# Tuning a nanobody's loops against TnpV

The starting design was a 126-residue nanobody directed at the TnpV protein of Ructibacterium gallinarum. It had no well-defined position on the target, so none of its contacts could be trusted.

Target sequence: MTELTYTQNGDYLMPDLTAEVQSQRIGKYGMIRLKFLKNNRRSLYSAMKIKGTLMEHLTEMDKIAREQVEGMVSQMAQAESVTEQMKADNPLEWTRRMNNFKHSAEEIVISSLLHS

Starting nanobody: QVQLVESGGGLVQAGGSLRLSCAVSGRYFSSLTMGWFRQAPGKEREFVAGIISSDGSTYVADSAKGRFTISRDNAKNSVYLQMDSLKPEDTALYYCAASYINRPEYIGKAIAYLYWGQGTQVTVSS

Computed backbone of the complex, before any changes:
Amino acid sequence: MTELTYTQNGDYLMPDLTAEVQSQRIGKYGMIRLKFLKNNRRSLYSAMKIKGTLMEHLTEMDKIAREQVEGMVSQMAQAESVTEQMKADNPLEWTRRMNNFKHSAEEIVISSLLHS
Amino acid sequence: QVQLVESGGGLVQAGGSLRLSCAVSGRYFSSLTMGWFRQAPGKEREFVAGIISSDGSTYVADSAKGRFTISRDNAKNSVYLQMDSLKPEDTALYYCAASYINRPEYIGKAIAYLYWGQGTQVTVSS
């Protein structure tokens, strides 16, 4: 949870937007996409900033990436028979397997979608 | 790892028909929402047709409605695009694409597709 900071402006307090608050707005995959654009797609990054479409792009990419990861993890778990029964019988192993699926799915989504 | 290989493109006269095929590798085929996109020279890639993994619902772009039909064969791990009443403006490189997202609002968004084939050329002469 990122703490909001405030700046006084006359008689009012107004919240500042910090890097941590921006991360909460666009999400983990949105931030990965942002870093990639800034470092590897400068012309596109600048164009989106000038047009005012950057934040919309980043939030959309985060949502799409998140749904791809979730779908891939579900399919990997089904394919390897990682079930609710295993979660009940051996929760530490279940957690290990699910984390491994997530790391594998994220690697694919980052390389294929976010870094494109 | 999913690989997509398109085939069935070629040269055809206006008014003719072609059937494109997309062979999909891997054991996850039945969970993949599949789409066909096309790209003409100097244009952005555009959606042509898609089929949702969860319920088999099909969607066809307005430019192709009534002329193009998408289908899938889970036994052969294949998706097809039947193209009838072809026009010169259908000339393009046609791509098969796959996504784990099964929501209709994403069917026409190229950004939502994770895997892409190399494309098969369709050329429609007058």

All structures and outcomes here were computed from models of the interface, not measured. Residues are numbered sequentially along each chain, without an antibody numbering scheme. Every mutation was in the binder, and each variant was built on and compared with the parent, the best design up to that point.

## The CDR1 and CDR3 loops

The first variant, p.Tyr106Phe + p.Ala112Glu, removed a hydroxyl and added a negative charge in CDR3, where neither original residue had a known partner. It ranked worse. Its placement stayed uncertain, leaving no contacts to explain why.

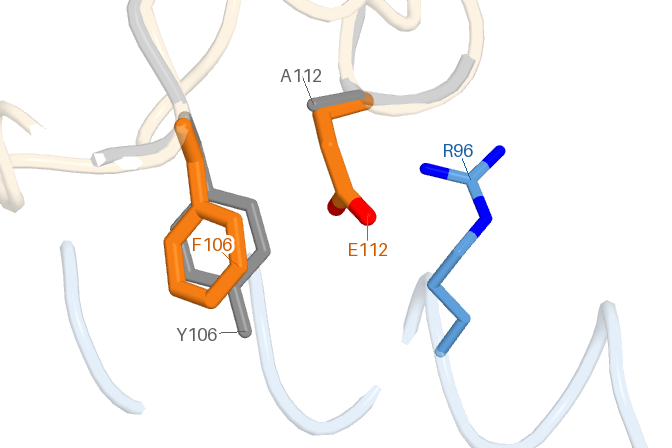
p.Tyr106Phe + p.Ala112Glu near target Arg96, with the old binder laid onto the new pose (old side chains gray, new ones orange, target residues blue). These views use one predicted model apiece and draw its polar contacts as dashes; the text follows the consensus of the predictions, so the two can differ.

Three other CDR3 residues without established contacts changed in p.Ser99Gln + p.Tyr100Gln + p.Ile111Tyr. This ranked below the parent. The new amides and the ring at 111 brought no settled binding mode.

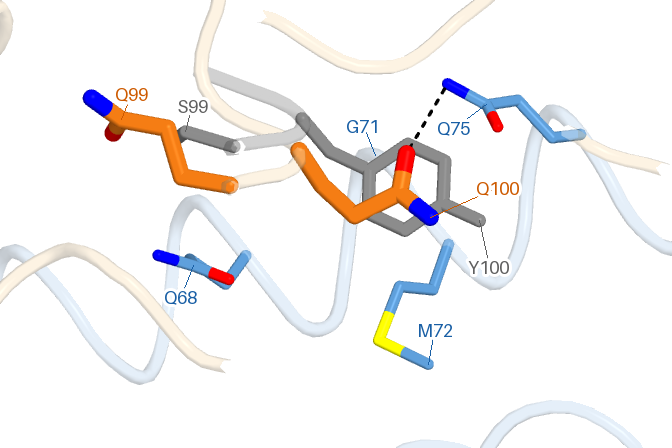
p.Ser99Gln + p.Tyr100Gln with target Gln68, Gly71, Met72 and Gln75.

In p.Arg27Phe + p.Ile101Tyr, aromatic rings replaced a CDR1 charge and a branched CDR3 side chain, neither with a known partner. The ranking fell. The binder still could not be placed reliably, so the cause was unclear.

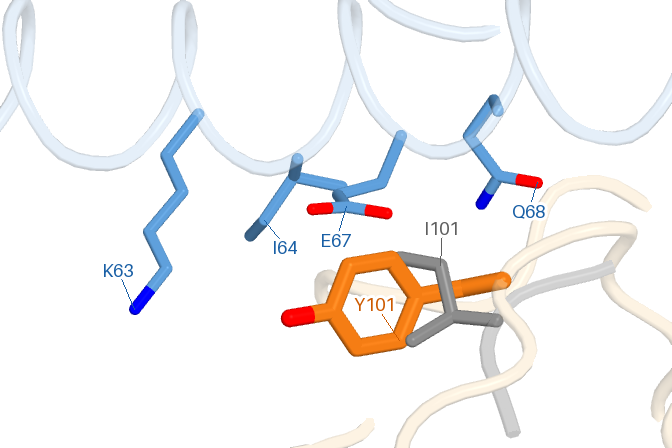
p.Ile101Tyr with target Lys63, Ile64, Glu67 and Gln68.

The pair p.Ser31Tyr + p.Tyr100Trp enlarged one residue in each loop, again with no prior contacts to go on. It ranked better and became the parent. The binder now sat against a helical face: Tyr31 lay on target Gln75, while Trp100 covered target Gly71, Met72 and Gln75 and made a backbone hydrogen bond with target Gln68. Glycine leaves room on a helix surface, which a broad ring plausibly filled, though either mutation could have contributed.

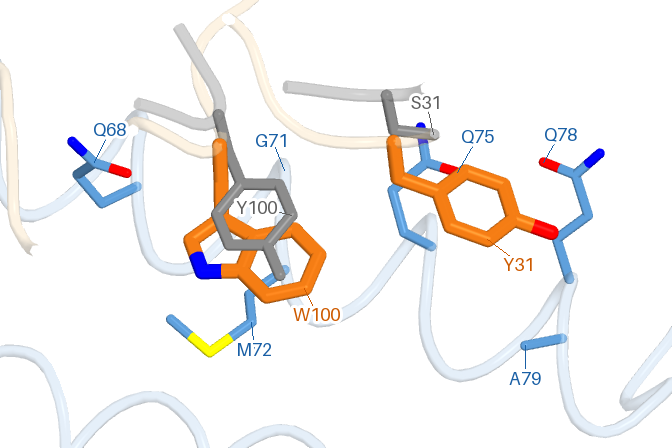
p.Ser31Tyr + p.Tyr100Trp with target Gln68, Gly71, Met72, Gln75, Gln78 and Ala79.

## The helical face from Met61 to Ser112

With p.Tyr31Ser + p.Ile111Tyr, the binder gave up the ring on target Gln75 and an isoleucine resting on target Met61 and Ile64. The result ranked far worse. The pose became uncertain, perhaps because CDR1 lost its hold or because tyrosine fitted the aliphatic patch poorly.

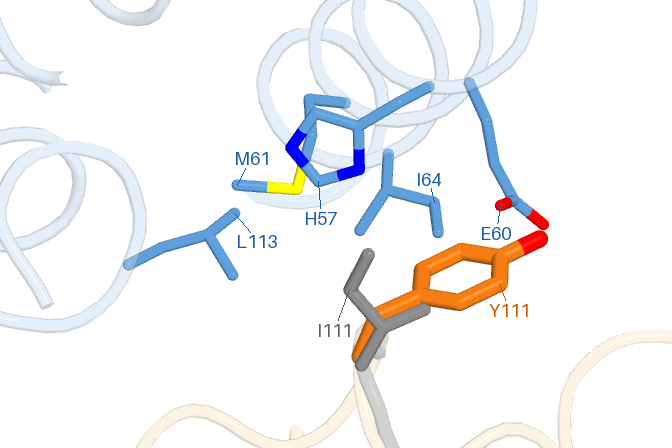
p.Ile111Tyr laid onto the parent's pose, with target His57, Glu60, Met61, Ile64 and Leu113.

Next, p.Trp100Ile + p.Tyr115Phe replaced the indole spanning target Gly71, Met72 and Gln75 and trimmed the tyrosine on target Ile108. This fell far below the parent. No dependable pose remained. Isoleucine may have covered too little of the helix, although the lost hydroxyl at 115 could also have mattered.

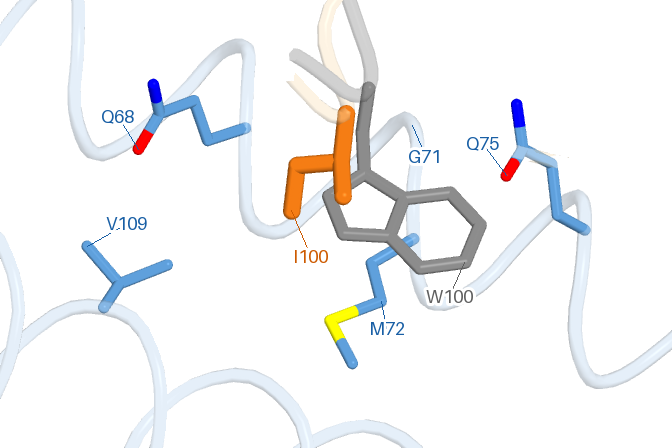
p.Trp100Ile with target Gln68, Gly71, Met72, Gln75 and Val109.

Before p.Arg27Tyr + p.Leu114Phe, Arg27 only grazed target Ala79, whereas Leu114 sat against target Val109 and Ser112. The variant ranked much worse. Its placement was unresolved; one possibility is that a rigid ring crowded the space leucine had occupied.

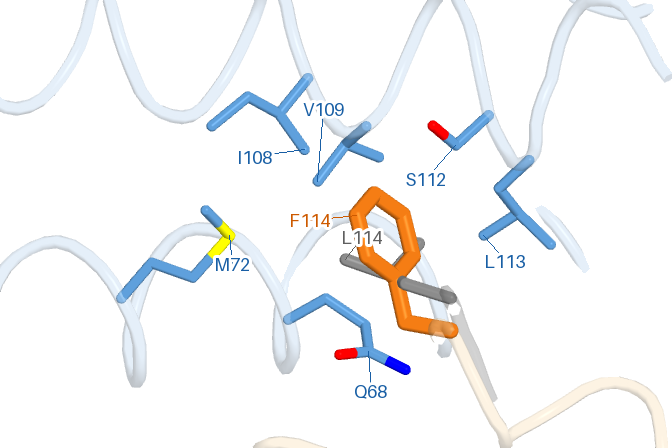
p.Leu114Phe with target Gln68, Met72, Ile108, Val109, Ser112 and Leu113.

The mutations p.Trp100His + p.Tyr106Ile shrank the ring over target Gly71 and Met72 and removed another from target Ile64 and Glu67. The ranking improved, and both were carried forward. His100 kept tryptophan's contacts, added packing on target Gln68, and formed side-chain and backbone hydrogen bonds with target Gln75. Ile106 only brushed target Ile64, and binder Ile111 traded that residue for target Glu60. A polar ring probably suited the flanking glutamines, but its share of the gain was not isolated.

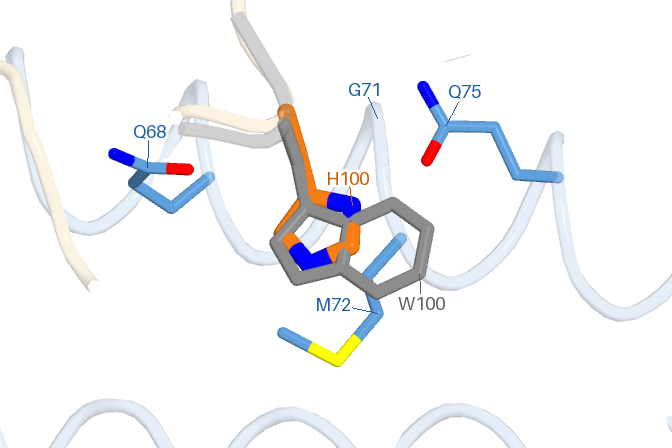
p.Trp100His with target Gln68, Gly71, Met72 and Gln75.

## Around the target's Gln68 and Gln75

In this parent, Tyr31 lay against target Gln75 and Gln78, with a backbone hydrogen bond to the former, and Ile101 rested on target Ile64, Glu67 and Gln68. Changing both through p.Tyr31Leu + p.Ile101Gln gave a far worse ranking. The binder lost its defined position, possibly because leucine offered the glutamines less surface, or because a long polar side chain fitted poorly at 101.

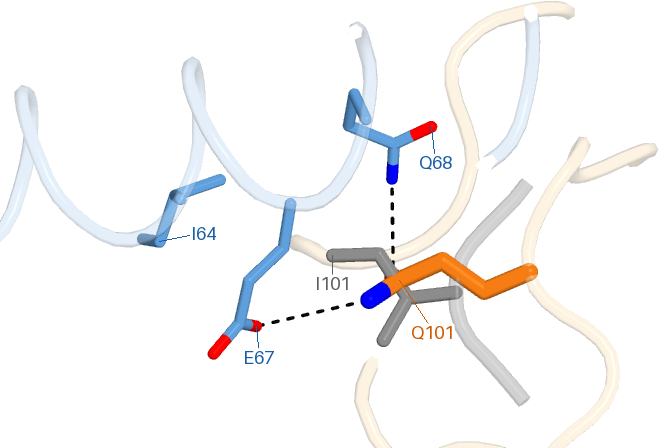
p.Ile101Gln with target Ile64, Glu67 and Gln68.

The variant p.His100Tyr + p.Ile101Glu altered the histidine bonded to target Gln68 and Gln75, along with the isoleucine beside target Glu67. It ranked far below the parent. No clear pose emerged. Repulsion between Glu101 and target Glu67 was a plausible cause, as was losing histidine's hydrogen bonding.

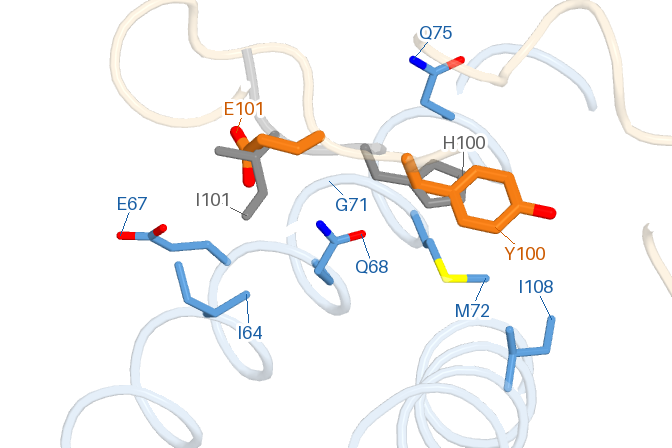
p.His100Tyr + p.Ile101Glu with target Ile64, Glu67, Gln68, Gly71, Met72 and Gln75.

Ser99, hydrogen-bonded to target Gln68, changed together with the ring on target Gln75 and Gln78 in p.Tyr31Ile + p.Ser99Lys. The ranking dropped steeply. Ile31 kept only packing on target Gln75, Lys99 hardly reached target Gln68, and binder His100 lost its backbone bond with target Gln75. Lysine was probably too long to reproduce serine's close hydrogen bond, while isoleucine lacked the ring's reach.

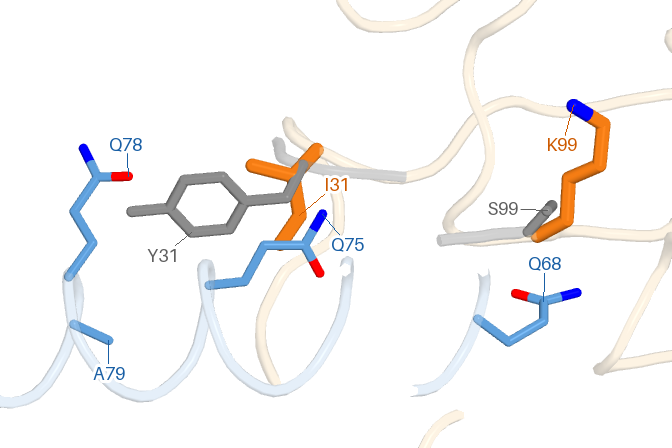
p.Tyr31Ile + p.Ser99Lys with target Gln68, Gln75, Gln78 and Ala79.

Farther along CDR3, p.Tyr113Arg + p.Leu114Trp replaced a tyrosine that skimmed target Gln68 and a leucine nestled against target Gln68, Val109 and Ser112. This ranked far worse. The pose was no longer dependable. As with phenylalanine earlier, bulk at 114 was a suspect, though the added charge could not be excluded.

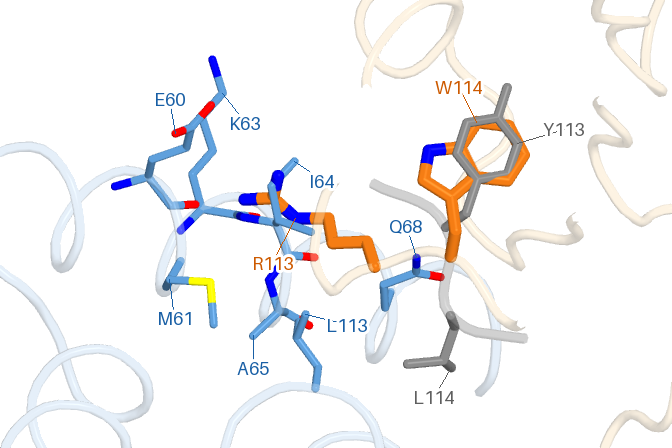
p.Tyr113Arg + p.Leu114Trp laid onto the parent's pose, with target Ile64, Ala65, Gln68 and Leu113.

The combination p.Tyr31Ser + p.His100Tyr + p.Ala110Leu changed both rings bonded to target Gln75, plus an alanine with no lasting target contact. It landed well below the parent. Ser31 still touched target Gln75, and Tyr100 kept target Gly71, Met72 and the backbone bond with Gln68, but neither hydrogen-bonded to Gln75, which likely hurt. Leu110 found no partner. Elsewhere, binder Ile111 regained target Ile64 and binder Leu114 left target Gln68.

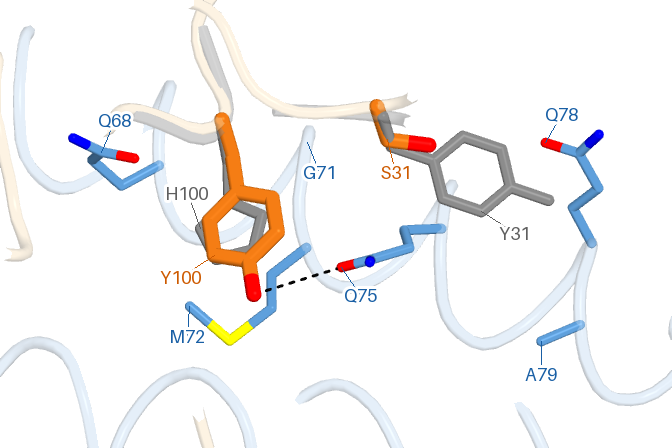
p.Tyr31Ser + p.His100Tyr with target Gln68, Gly71, Met72, Gln75, Gln78 and Ala79.

## The flanking patches at Met61, Met76 and Ile108

Binder Tyr28 leaned on target Met76 and Ala79, and binder Ile111 on target Glu60 and Met61. Substituting both, in p.Tyr28Arg + p.Ile111Asn, produced a much worse ranking. The binder could no longer be placed with confidence. Each methionine had lost a hydrophobic partner, which may have loosened both ends of the interface.

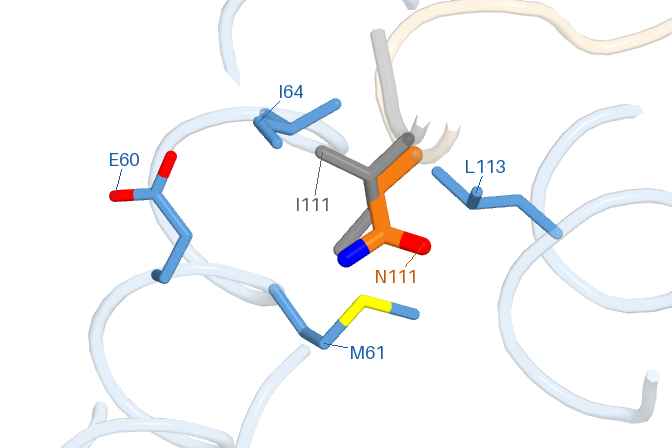
p.Ile111Asn with target Glu60, Met61, Ile64 and Leu113.

In p.Tyr113Ala + p.Tyr115Val, small side chains replaced one ring that grazed target Gln68 and another that lay on target Ile108. The variant ranked far worse. Its pose was uncertain, and the sparse original contacts hardly explained so large a drop; the rings may also have supported the loop's shape.

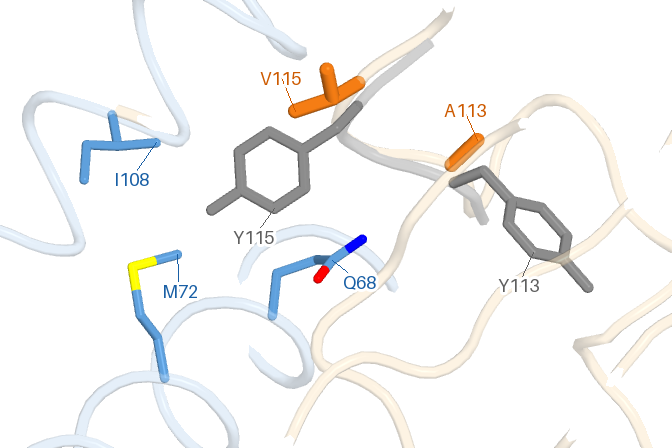
p.Tyr113Ala + p.Tyr115Val with target Gln68, Met72 and Ile108.

## The center of the helical face

The pair p.Tyr31Ser + p.His100Trp again changed the residues with backbone bonds to target Gln75. It ranked worse than the parent. Ser31 hydrogen-bonded to that glutamine but did not reach target Gln78. Trp100 covered the same residues as histidine without bonding to target Gln75, which binder Tyr28 now also touched. The largely preserved packing may explain why the decline was not steeper.

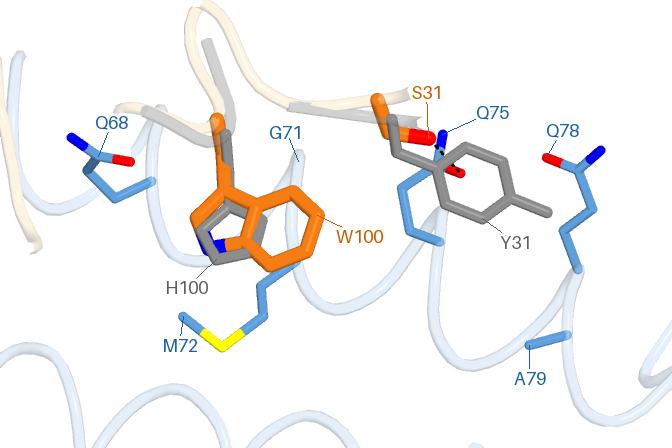
p.Tyr31Ser + p.His100Trp with target Gln68, Gly71, Met72, Gln75, Gln78 and Ala79.

With p.His100Tyr + p.Ile101Met, a phenol replaced the histidine bonded to target Gln75, and a flexible chain replaced the isoleucine on target Ile64, Glu67 and Gln68. The ranking was far worse. No reliable pose was found. Every variant that restored Tyr100 had done poorly, suggesting a mismatch, though it never changed alone.

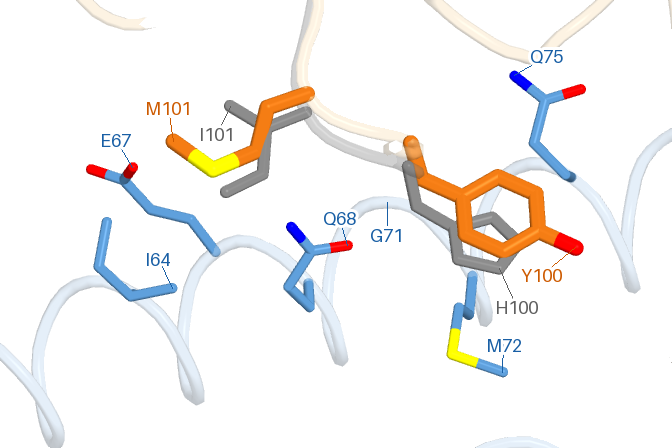
p.His100Tyr + p.Ile101Met with target Ile64, Glu67, Gln68, Gly71, Met72 and Gln75.

The variant p.His100Trp + p.Ile101Gly + p.Leu114Asn changed the same histidine and isoleucine, along with the leucine on target Gln68, Val109 and Ser112. It ranked far better and became the parent. The pose shifted: Trp100 now lay against target Gln68, Met72 and Ile108 and hydrogen-bonded to target Ser112. Asn114 bonded to target Gln68 and Ser112 and rested on Ser112 and Leu113, while Gly101 scarcely touched target Gln68.

Binder Tyr28 gained target Ile108, Tyr31 exchanged target Gln78 for Met76, and Ile111 regained target Ile64. Binder Arg103 was also no longer near the like charge of target Lys63. Glycine's flexibility and the compact amide at 114 may have let the indole settle into a more hydrophobic site, but no single mutation could take the credit.

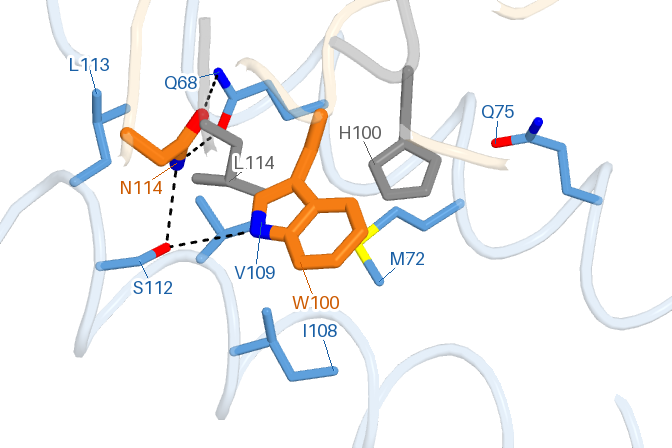
p.His100Trp + p.Leu114Asn with target Gln68, Met72, Gln75, Ile108, Val109, Ser112 and Leu113.

## The interface as a whole

That variant was the best overall, ranking far better than the start, with a confidently predicted interface. Relative to the start, it carried p.Ser31Tyr + p.Tyr100Trp + p.Ile101Gly + p.Tyr106Ile + p.Leu114Asn.

Final nanobody: QVQLVESGGGLVQAGGSLRLSCAVSGRYFSYLTMGWFRQAPGKEREFVAGIISSDGSTYVADSAKGRFTISRDNAKNSVYLQMDSLKPEDTALYYCAASWGNRPEIIGKAIAYNYWGQGTQVTVSS

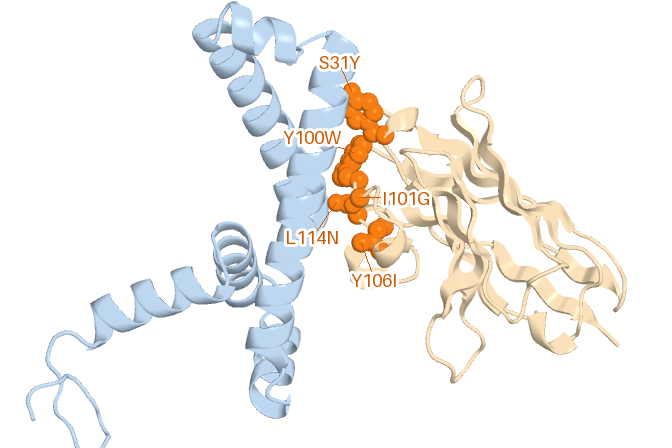
The whole final complex, with the target pale blue, the binder pale orange and side chains that differ from the start as orange spheres.

The predictions favored a binder that paired hydrogen bonds to the target's Gln68 and Ser112 with hydrophobic cover around them. Compact polar residues suited the center: binder Ser99 and Asn114 bonded to target Gln68, which also made a backbone bond with binder Ala112. Tryptophan at binder position 100, alongside Gly101 and Asn114, bridged target Met72 and Ile108 while bonding to Ser112. Histidine had served there in the earlier pose.

At the flanks, the models favored binder Tyr28 on target Met76 and Ile108, Tyr31 on target Gln75 and Met76, Tyr115 on target Ser112, and aliphatic Ile111 on target Glu60, Met61 and Ile64.

They disfavored variants that removed those tyrosines, put lysine or glutamine at 99, tyrosine, isoleucine or glutamine at 100, longer side chains at 101, tyrosine or asparagine at 111, or aromatic bulk at 114. Because mutations always came in groups, these predicted preferences apply most safely to the combinations tried.